The target was a VCBS repeat-containing protein from Streptomyces.

Target sequence: MTYWGHTGYKKCGTSTAAVDWNRDGRTDEVFVVAPDRTVWHTWKAAGRWVEMPGNGRADEMRGSAETGNPSRRCVIVYVDNASYHYWQNCFYNGRWHDWGVTG

Starting minibinder sequence: RIKLTLEDDGSLRVRVRFDDEDDGFDIRITFTGARSFRFRLGDDDDAYLSIDILDEDDDDVVYRVRARRRDDRETARVRVRRR

Predicted complex (target, then binder):
Amino acid sequence: MTYWGHTGYKKCGTSTAAVDWNRDGRTDEVFVVAPDRTVWHTWKAAGRWVEMPGNGRADEMRGSAETGNPSRRCVIVYVDNASYHYWQNCFYNGRWHDWGVTG
Amino acid sequence: RIKLTLEDDGSLRVRVRFDDEDDGFDIRITFTGARSFRFRLGDDDDAYLSIDILDEDDDDVVYRVRARRRDDRETARVRVRRR
């Protein structure tokens, strides 16, 4: 699949999270689960698909959440055979803060 | 108290107030088509948001939203018109 000329592979049957962070009607960042269960993202300036920090493994893409106080941008994924199915990785203070359990 | 707004781009804005203070949440969520979504709020590990789609058609979506922070919790069932 291709965004801004950046071509990558998405796990069949999973969703793409194309997120409009700036609320201007244009996609700013895209998140997918790859066939090997790794989680990747890309944005226009990236030049390529990049694996999400933390080397997470997931089975489905569930979406994103953004808060403004505190300011956070998060991606949420689903893991099939785990004690906790929902996991998230959030961007704040200039970096992604690794995968953590949602519940 | 919980208020939901379905934005023109398909994202869902969720506003939660637990009391009369500014102690609450304002969150924008982009679903990927799954009927359930979970999110942990803030750095305090006891804050939690759960959203389920109970029903939907071309005109409306019915959500069940559950929010919890420490001893406070709110639940709402909200019908939102697509636009």

The structures and binding effects described here, however plausible, were computed rather than measured.

The first step introduced I29V into strand 3 of the binder, where the isoleucine only grazed target S64 and A65. The variant showed approximate parity in predicted affinity, and the starting design remained the parent, the best design so far. Valine made the same marginal contacts, suggesting that a slightly smaller aliphatic side chain served about equally well.

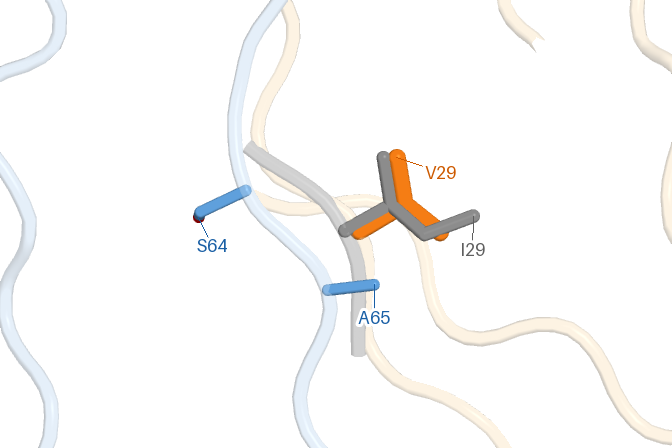
I29V beside target S64 and A65, with the old side chain in gray, the new one in orange and target residues in blue. Each close-up shows one of several predicted models, with close polar atoms joined by dashes; the description keeps to bonds found in a majority of the models.

A34V+R40W altered a loop alanine resting on target R62 and a strand 4 arginine that contacted target T102 and hydrogen-bonded to Q88 and the V101 backbone. In the presence of this pair, predicted binding appeared diminished. Most of these contacts persisted, but the V101 bond was lost, as was a bond from the binder's S36 backbone to target R62. Added bulk at either position may have disturbed these polar interactions.

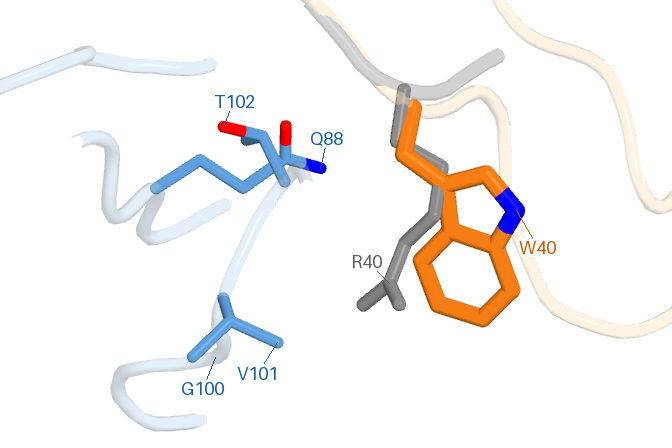
R40W with target Q88, G100, V101 and T102.

In F39N+Y48Q, the phenylalanine had packed against target A65, T67, C74, I76 and Q88, whereas the tyrosine had scarcely reached T102. Relative to the parent, the pair weakened the modelled association. Binder N39 hydrogen-bonded to target Q88, and both new residues to T102, but only A65 remained of the phenylalanine's packing partners. The polar bonds probably did not compensate for uncovering a largely nonpolar patch.

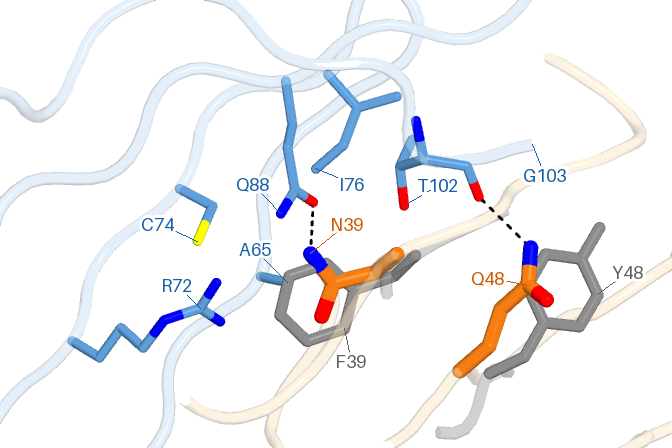
F39N+Y48Q with target A65, C74, I76, Q88 and T102 among the surrounding residues.

Y48T changed only the strand 5 tyrosine lying at the edge of target T102. For the binder carrying it, the computed association was on par with the parent, which was retained. Threonine was just as peripheral, so the aromatic ring seemed dispensable. This also pointed to F39N as the likelier cause of the preceding loss.

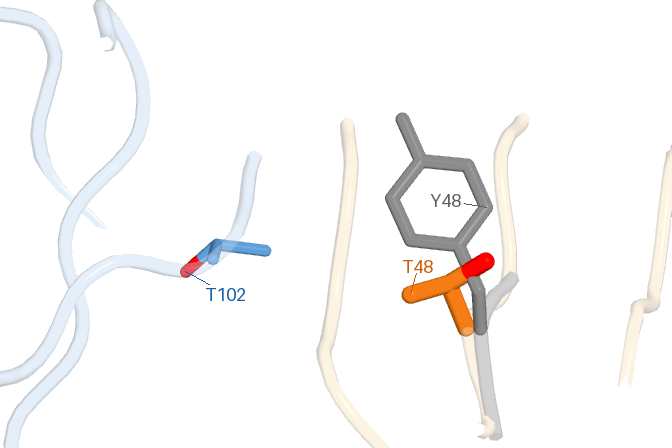
Y48T beside target T102.

R28F+G42S replaced a loop glycine that brushed target R72 and a strand 3 arginine that formed a salt bridge with target E66, bonded to the W21 backbone and lay against the like-charged R23. The variant gave a gain in predicted affinity and became the parent. Binder F28 kept the packing on target R23 and the backbone pairing with E66, while S42 made no stable contact. The arginine's salt bridge and W21 bond were lost, along with the bridge from binder D43 to target R72. Exchanging a repelling positive charge for an aromatic ring, a good partner for arginine, plausibly outweighed these losses, although neither replacement was examined alone.

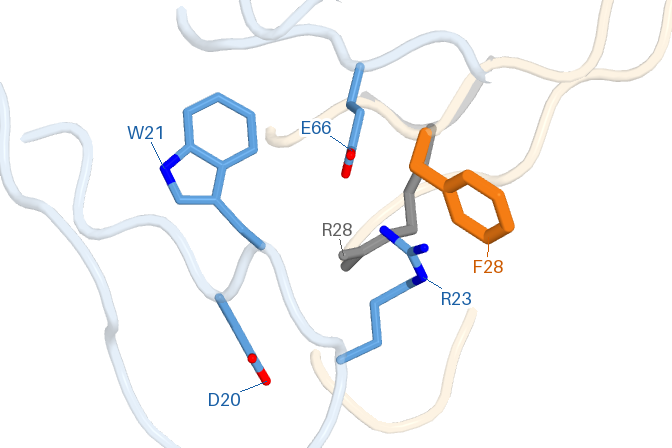
R28F with target D20, W21, R23 and E66.

The next step was I29D+R40K. In the new parent, I29 rested on target A65, and R40 was hydrogen-bonded to target Q88 and T102. With both replacements present, predicted binding appeared greatly diminished. The binder could not be placed reliably, so no new contacts could be assigned. Burying a carboxylate beside an alanine was a possible cause, consistent with the earlier tolerance of nonpolar valine, but the lysine could not be excluded.

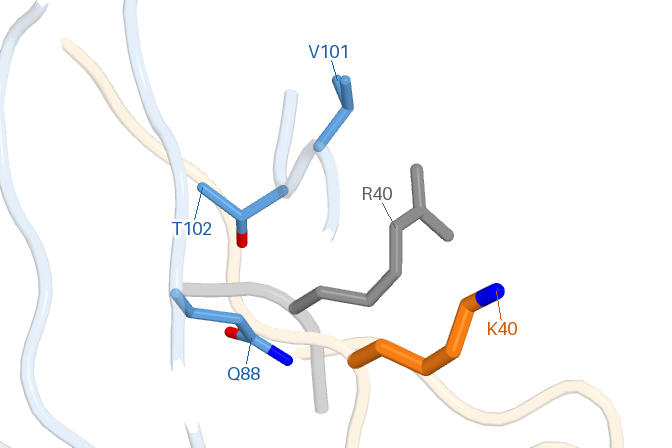
R40K with target Q88, V101 and T102.

R38Q affected a strand 4 arginine lying against target Y86. Compared with the parent, it weakened the predicted association. Glutamine still contacted the tyrosine, while the neighbouring binder residue F37 lost its contact with target S64. The longer, cationic arginine may have been better suited to the aromatic ring than a neutral amide.

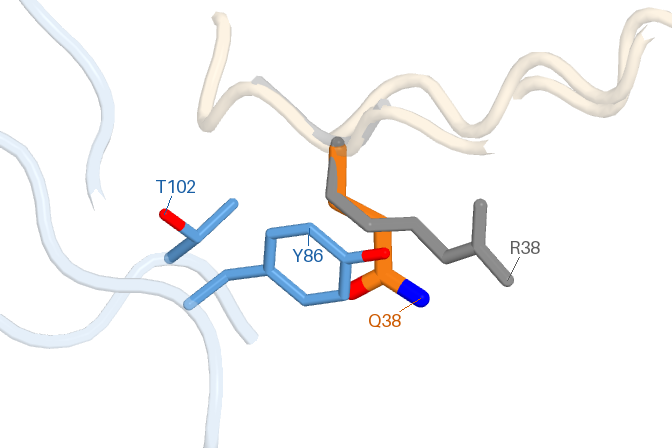
R38Q with target Y86 and T102.

F28T+F39L exchanged two binder rings, one against target R23 and the other on the patch around target A65, C74 and I76. For this binder, the modelled association was disfavored relative to the parent. Threonine preserved the backbone pairing with target E66 but no longer packed against R23, and leucine covered the middle of the patch without reaching T67 or Q88. Binder S36 also lost its bonds to target R62. Reduced coverage at either site could have explained the result.

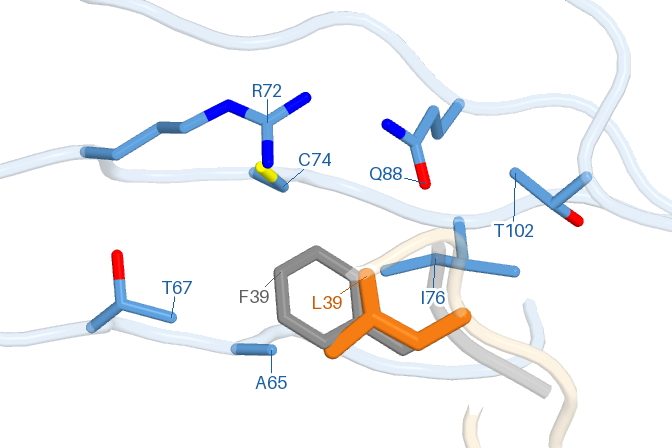
F39L with target A65, T67, R72, C74, I76, Q88 and T102.

F37D+F39V involved the same patch together with an adjoining one, where binder F37 spanned target R62, G63, S64, A65 and I76. The variant suffered a large loss in predicted affinity. The binder shifted on the target, with the aspartate forming a salt bridge to R62 and a hydrogen bond to Y86, and the valine contacting only T102. The two phenylalanines had apparently seated strand 4 in a way that the new polar contacts could not reproduce.

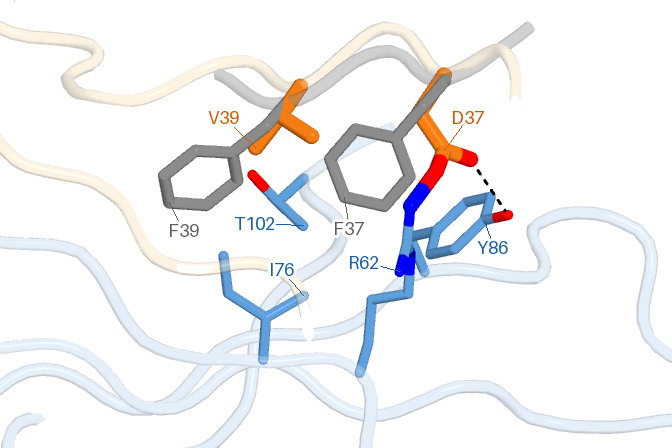
F37D+F39V with target R62, I76, Y86 and T102, the old binder superimposed on the new pose.

In S11D+I27Y, the strand 2 serine had made only glancing contact with target R23, and the strand 3 isoleucine had packed against target T67. In the presence of these replacements, computed binding appeared sharply reduced. No dependable bound arrangement emerged, leaving the loss unexplained by contacts. The tyrosine may have been too large for its site, but its effect could not be separated from that of the aspartate.

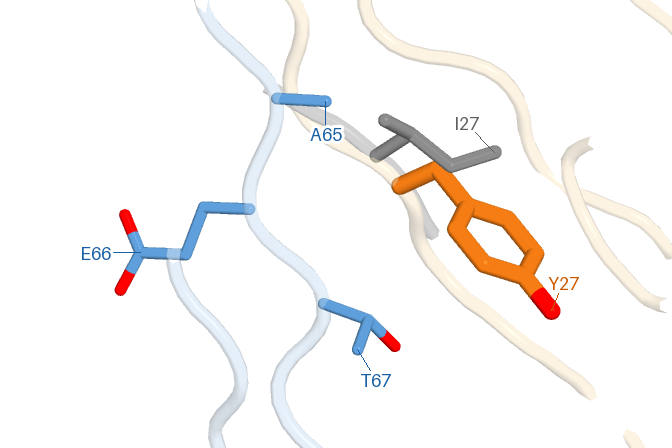
I27Y with target A65, E66 and T67.

D26N+A34M changed a strand 3 aspartate at the fringe of target E66, T67 and G68, and the loop alanine on target R62. Relative to the parent, the pair weakened the predicted association. Asparagine remained marginal, methionine found no stable partner, and binder S36 lost a hydrogen bond to target R62. As with A34V, a larger residue at position 34 accompanied disruption at S36, suggesting that the loop had little room there.

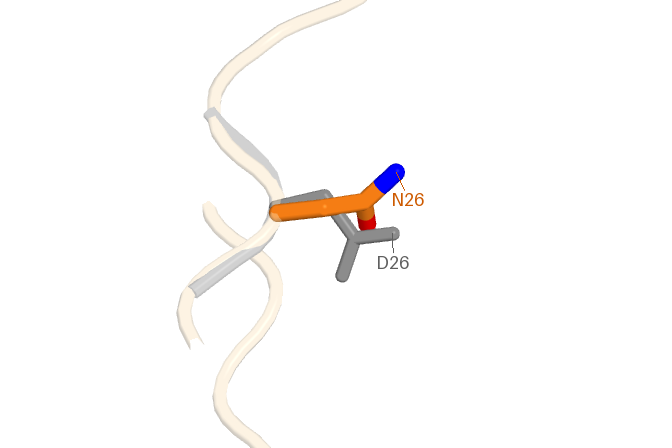
D26N, with no target residue near enough to be drawn.

F31M replaced a strand 3 phenylalanine that only skimmed target R62. For the binder carrying it, the computed association was favored over the parent, and the replacement was carried forward. Methionine touched the target just as lightly, but the adjacent loop changed its bonding. The binder's G33 backbone gained a bond to target S15, while T32 and S36 gave up some of their bonds in the region of target M61 and R62. Direct contacts did not explain the gain; the more flexible side chain may have let the loop settle differently.

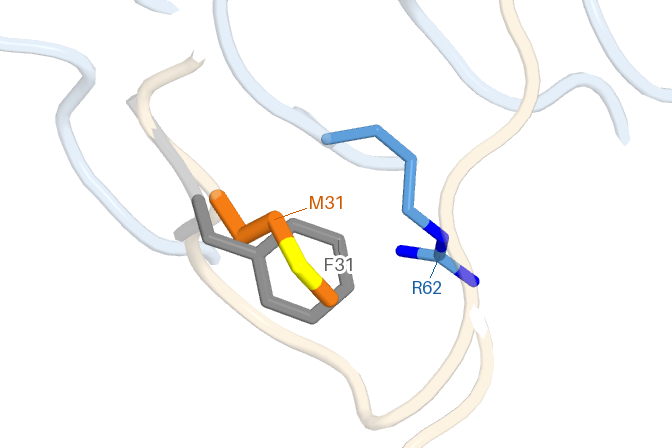
F31M beside target R62.

F39E+R40S altered the ring on the target's nonpolar patch and the arginine bonded to target Q88 and T102. This variant showed a large drop in predicted affinity. Glutamate formed a salt bridge with target R72 and still touched A65 and I76, but relinquished T67, C74 and Q88. Serine bonded through its backbone to target R72 and Q88 and lost the bond to T102. The cost of placing a charge on a nonpolar surface probably exceeded the benefit of the bridge.

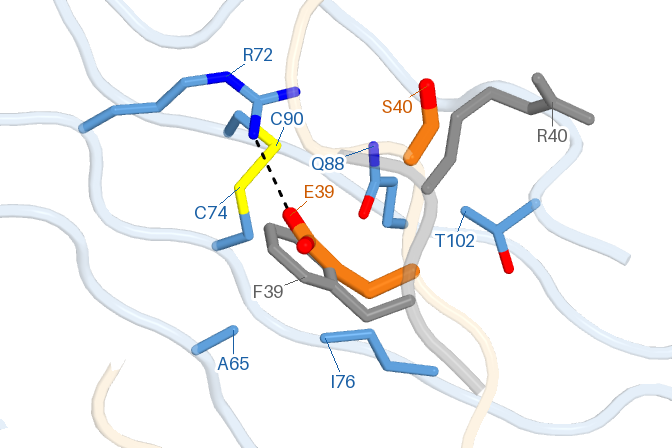
F39E+R40S with target A65, R72, C74, I76, Q88, C90 and T102.

D26S+L41E combined a change at the peripheral aspartate with one at a strand 4 leucine whose backbone bonded to target R72. With the pair present, predicted binding appeared essentially unaffected, and the parent was kept. The serine backbone bonded to target T67, while glutamate packed against T67 and R72 and formed a salt bridge with the latter. These gains may have been offset elsewhere, since binder I27 lost contact with target T67, and binder F39 with target I76.

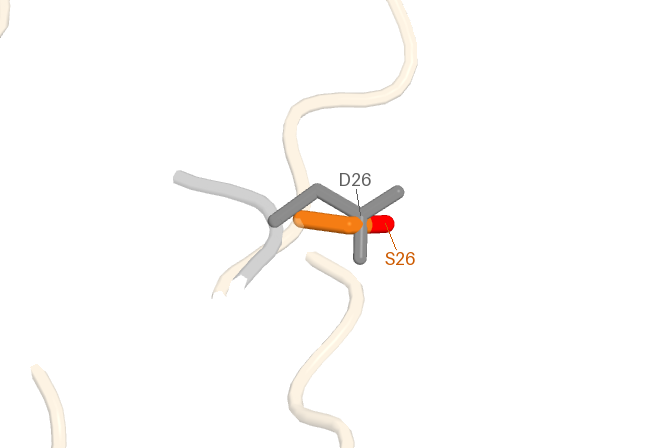
D26S, with no target residue within drawing distance.

In F28L+F37Y, the first ring had lain against target R23 and the second across target R62, G63, S64 and I76. Compared with the parent, the pair weakened the modelled association. Leucine preserved the contacts at position 28, whereas tyrosine packed only against target R62. The added hydroxyl may have kept the ring from lying close to the target strand, although a contribution from the leucine remained possible.

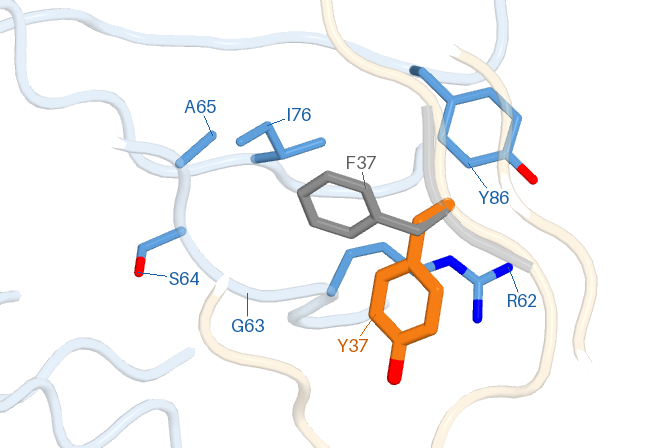
F37Y with target R62, G63, S64, A65, I76 and Y86.

I29H+L41F replaced the isoleucine on target A65 and the leucine bonded to target R72. For the resulting binder, the predicted association was strongly disfavored relative to the parent. Histidine traded the packing for a bond to the target's S64 backbone, and phenylalanine contacted target T67 without retaining the R72 bond. Binder T32 also lost its backbone pairing with target R62. A bulkier, more polar residue at position 29 may have disturbed the paired strands, in keeping with the contrast between I29V and the variant containing I29D.

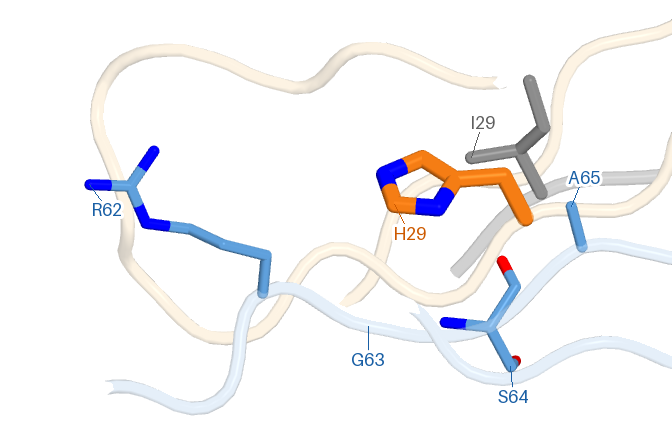
I29H with target R62, G63, S64 and A65.

G33F+A34G changed adjacent loop residues, a glycine whose backbone bonded to target S15 and the alanine on target R62. The variant yielded a gain in predicted affinity and became the parent. Neither new residue held a stable contact with the target. However, binder R35 gained a salt bridge with target E60, binder T32 regained its bond to the target's M61 backbone, and binder F25 packed against target T67. Moving the glycine along by one position may have reshaped the loop to the benefit of its neighbours, though the credit could not be divided between the replacements.

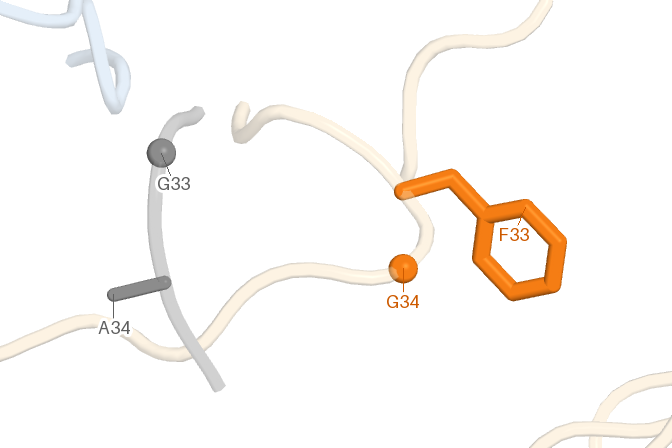
G33F+A34G, with the old binder superimposed on the new pose and no target residue close enough to show.

F25K+M31P altered the loop phenylalanine now on target T67 and the methionine that lightly touched target R62 and G63. In the presence of this pair, modelled binding appeared diminished. Lysine lost the packing and only grazed target N69, while proline remained marginal. Among other rearrangements, binder T32 lost its bond to target S15. Either the missing ring or the constraint that proline imposes on a strand could have been responsible.

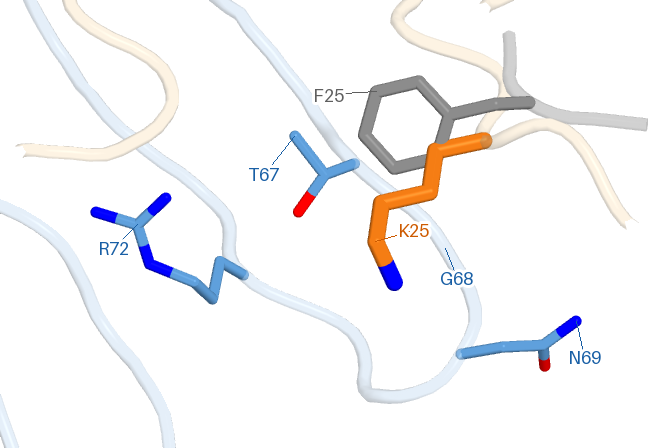
F25K with target T67, G68, N69 and R72.

R13M replaced a strand 2 arginine in faint contact with target D20. Relative to the parent, it did not appreciably alter the predicted association and was not retained. Methionine had no persistent target contact, and binder F37 lost its packing on target S64 and A65 without evident cost. The arginine was probably too peripheral for its charge to matter much.

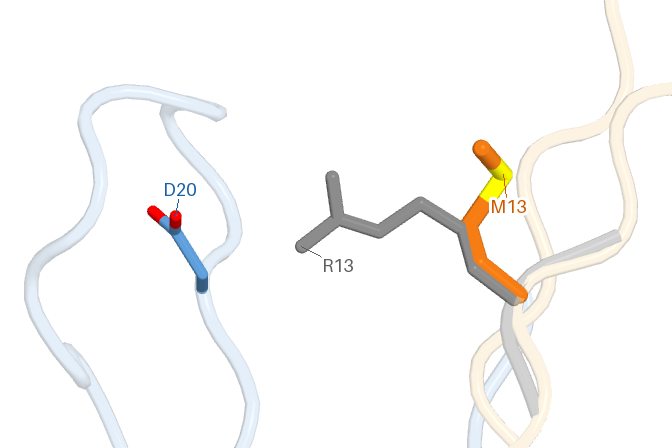
R13M beside target D20.

The best design overall carried R28F+F31M+G33F+A34G+G42S. It was predicted to bind far better than the starting design, and its interface was modelled with confidence.

Final sequence: RIKLTLEDDGSLRVRVRFDDEDDGFDIFITMTFGRSFRFRLSDDDDAYLSIDILDEDDDDVVYRVRARRRDDRETARVRVRRR

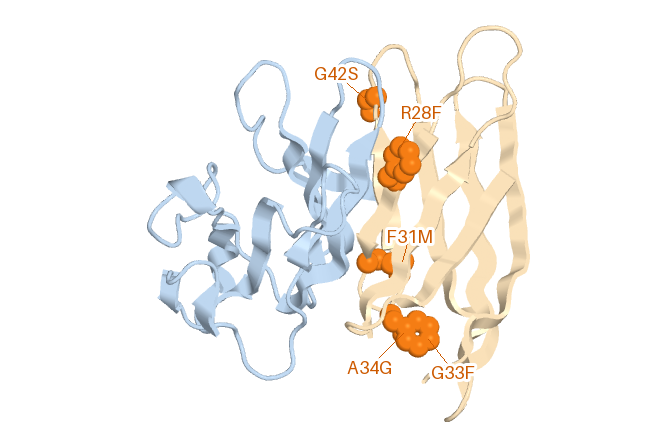
The whole final complex, with the target in pale blue, the binder in pale orange and the side chains that differ from the start as orange spheres.

Taken together, the predictions favored a binder that paired its backbone with a target strand, through binder positions 28, 30 and 32 and target E66, S64 and R62, and covered the adjoining surface with nonpolar side chains. Phenylalanines at binder positions 37 and 39 appeared central, lying over the target's small G63 and A65 and its hydrophobic C74 and I76. Every variant that replaced either ring fared worse, although each carried two replacements. The predictions also favored an aromatic residue at position 28 facing target R23, a compact aliphatic residue at 29 beside target A65, and arginine over glutamine at 38 against target Y86. Methionine at 31 and the combination of phenylalanine at 33 with glycine at 34 seemed to help indirectly, through the loop that reached target S15, E60 and R62.

The changes to avoid, inferred from paired replacements, were polar, charged or smaller residues at binder positions 37 and 39, aspartate or histidine at 29, added bulk at 34, and possibly tyrosine at 27 or proline at 31. Peripheral positions 13 and 48 tolerated the replacements tried there alone. New salt bridges and hydrogen bonds brought no predicted benefit when they came at the expense of the central aromatic packing.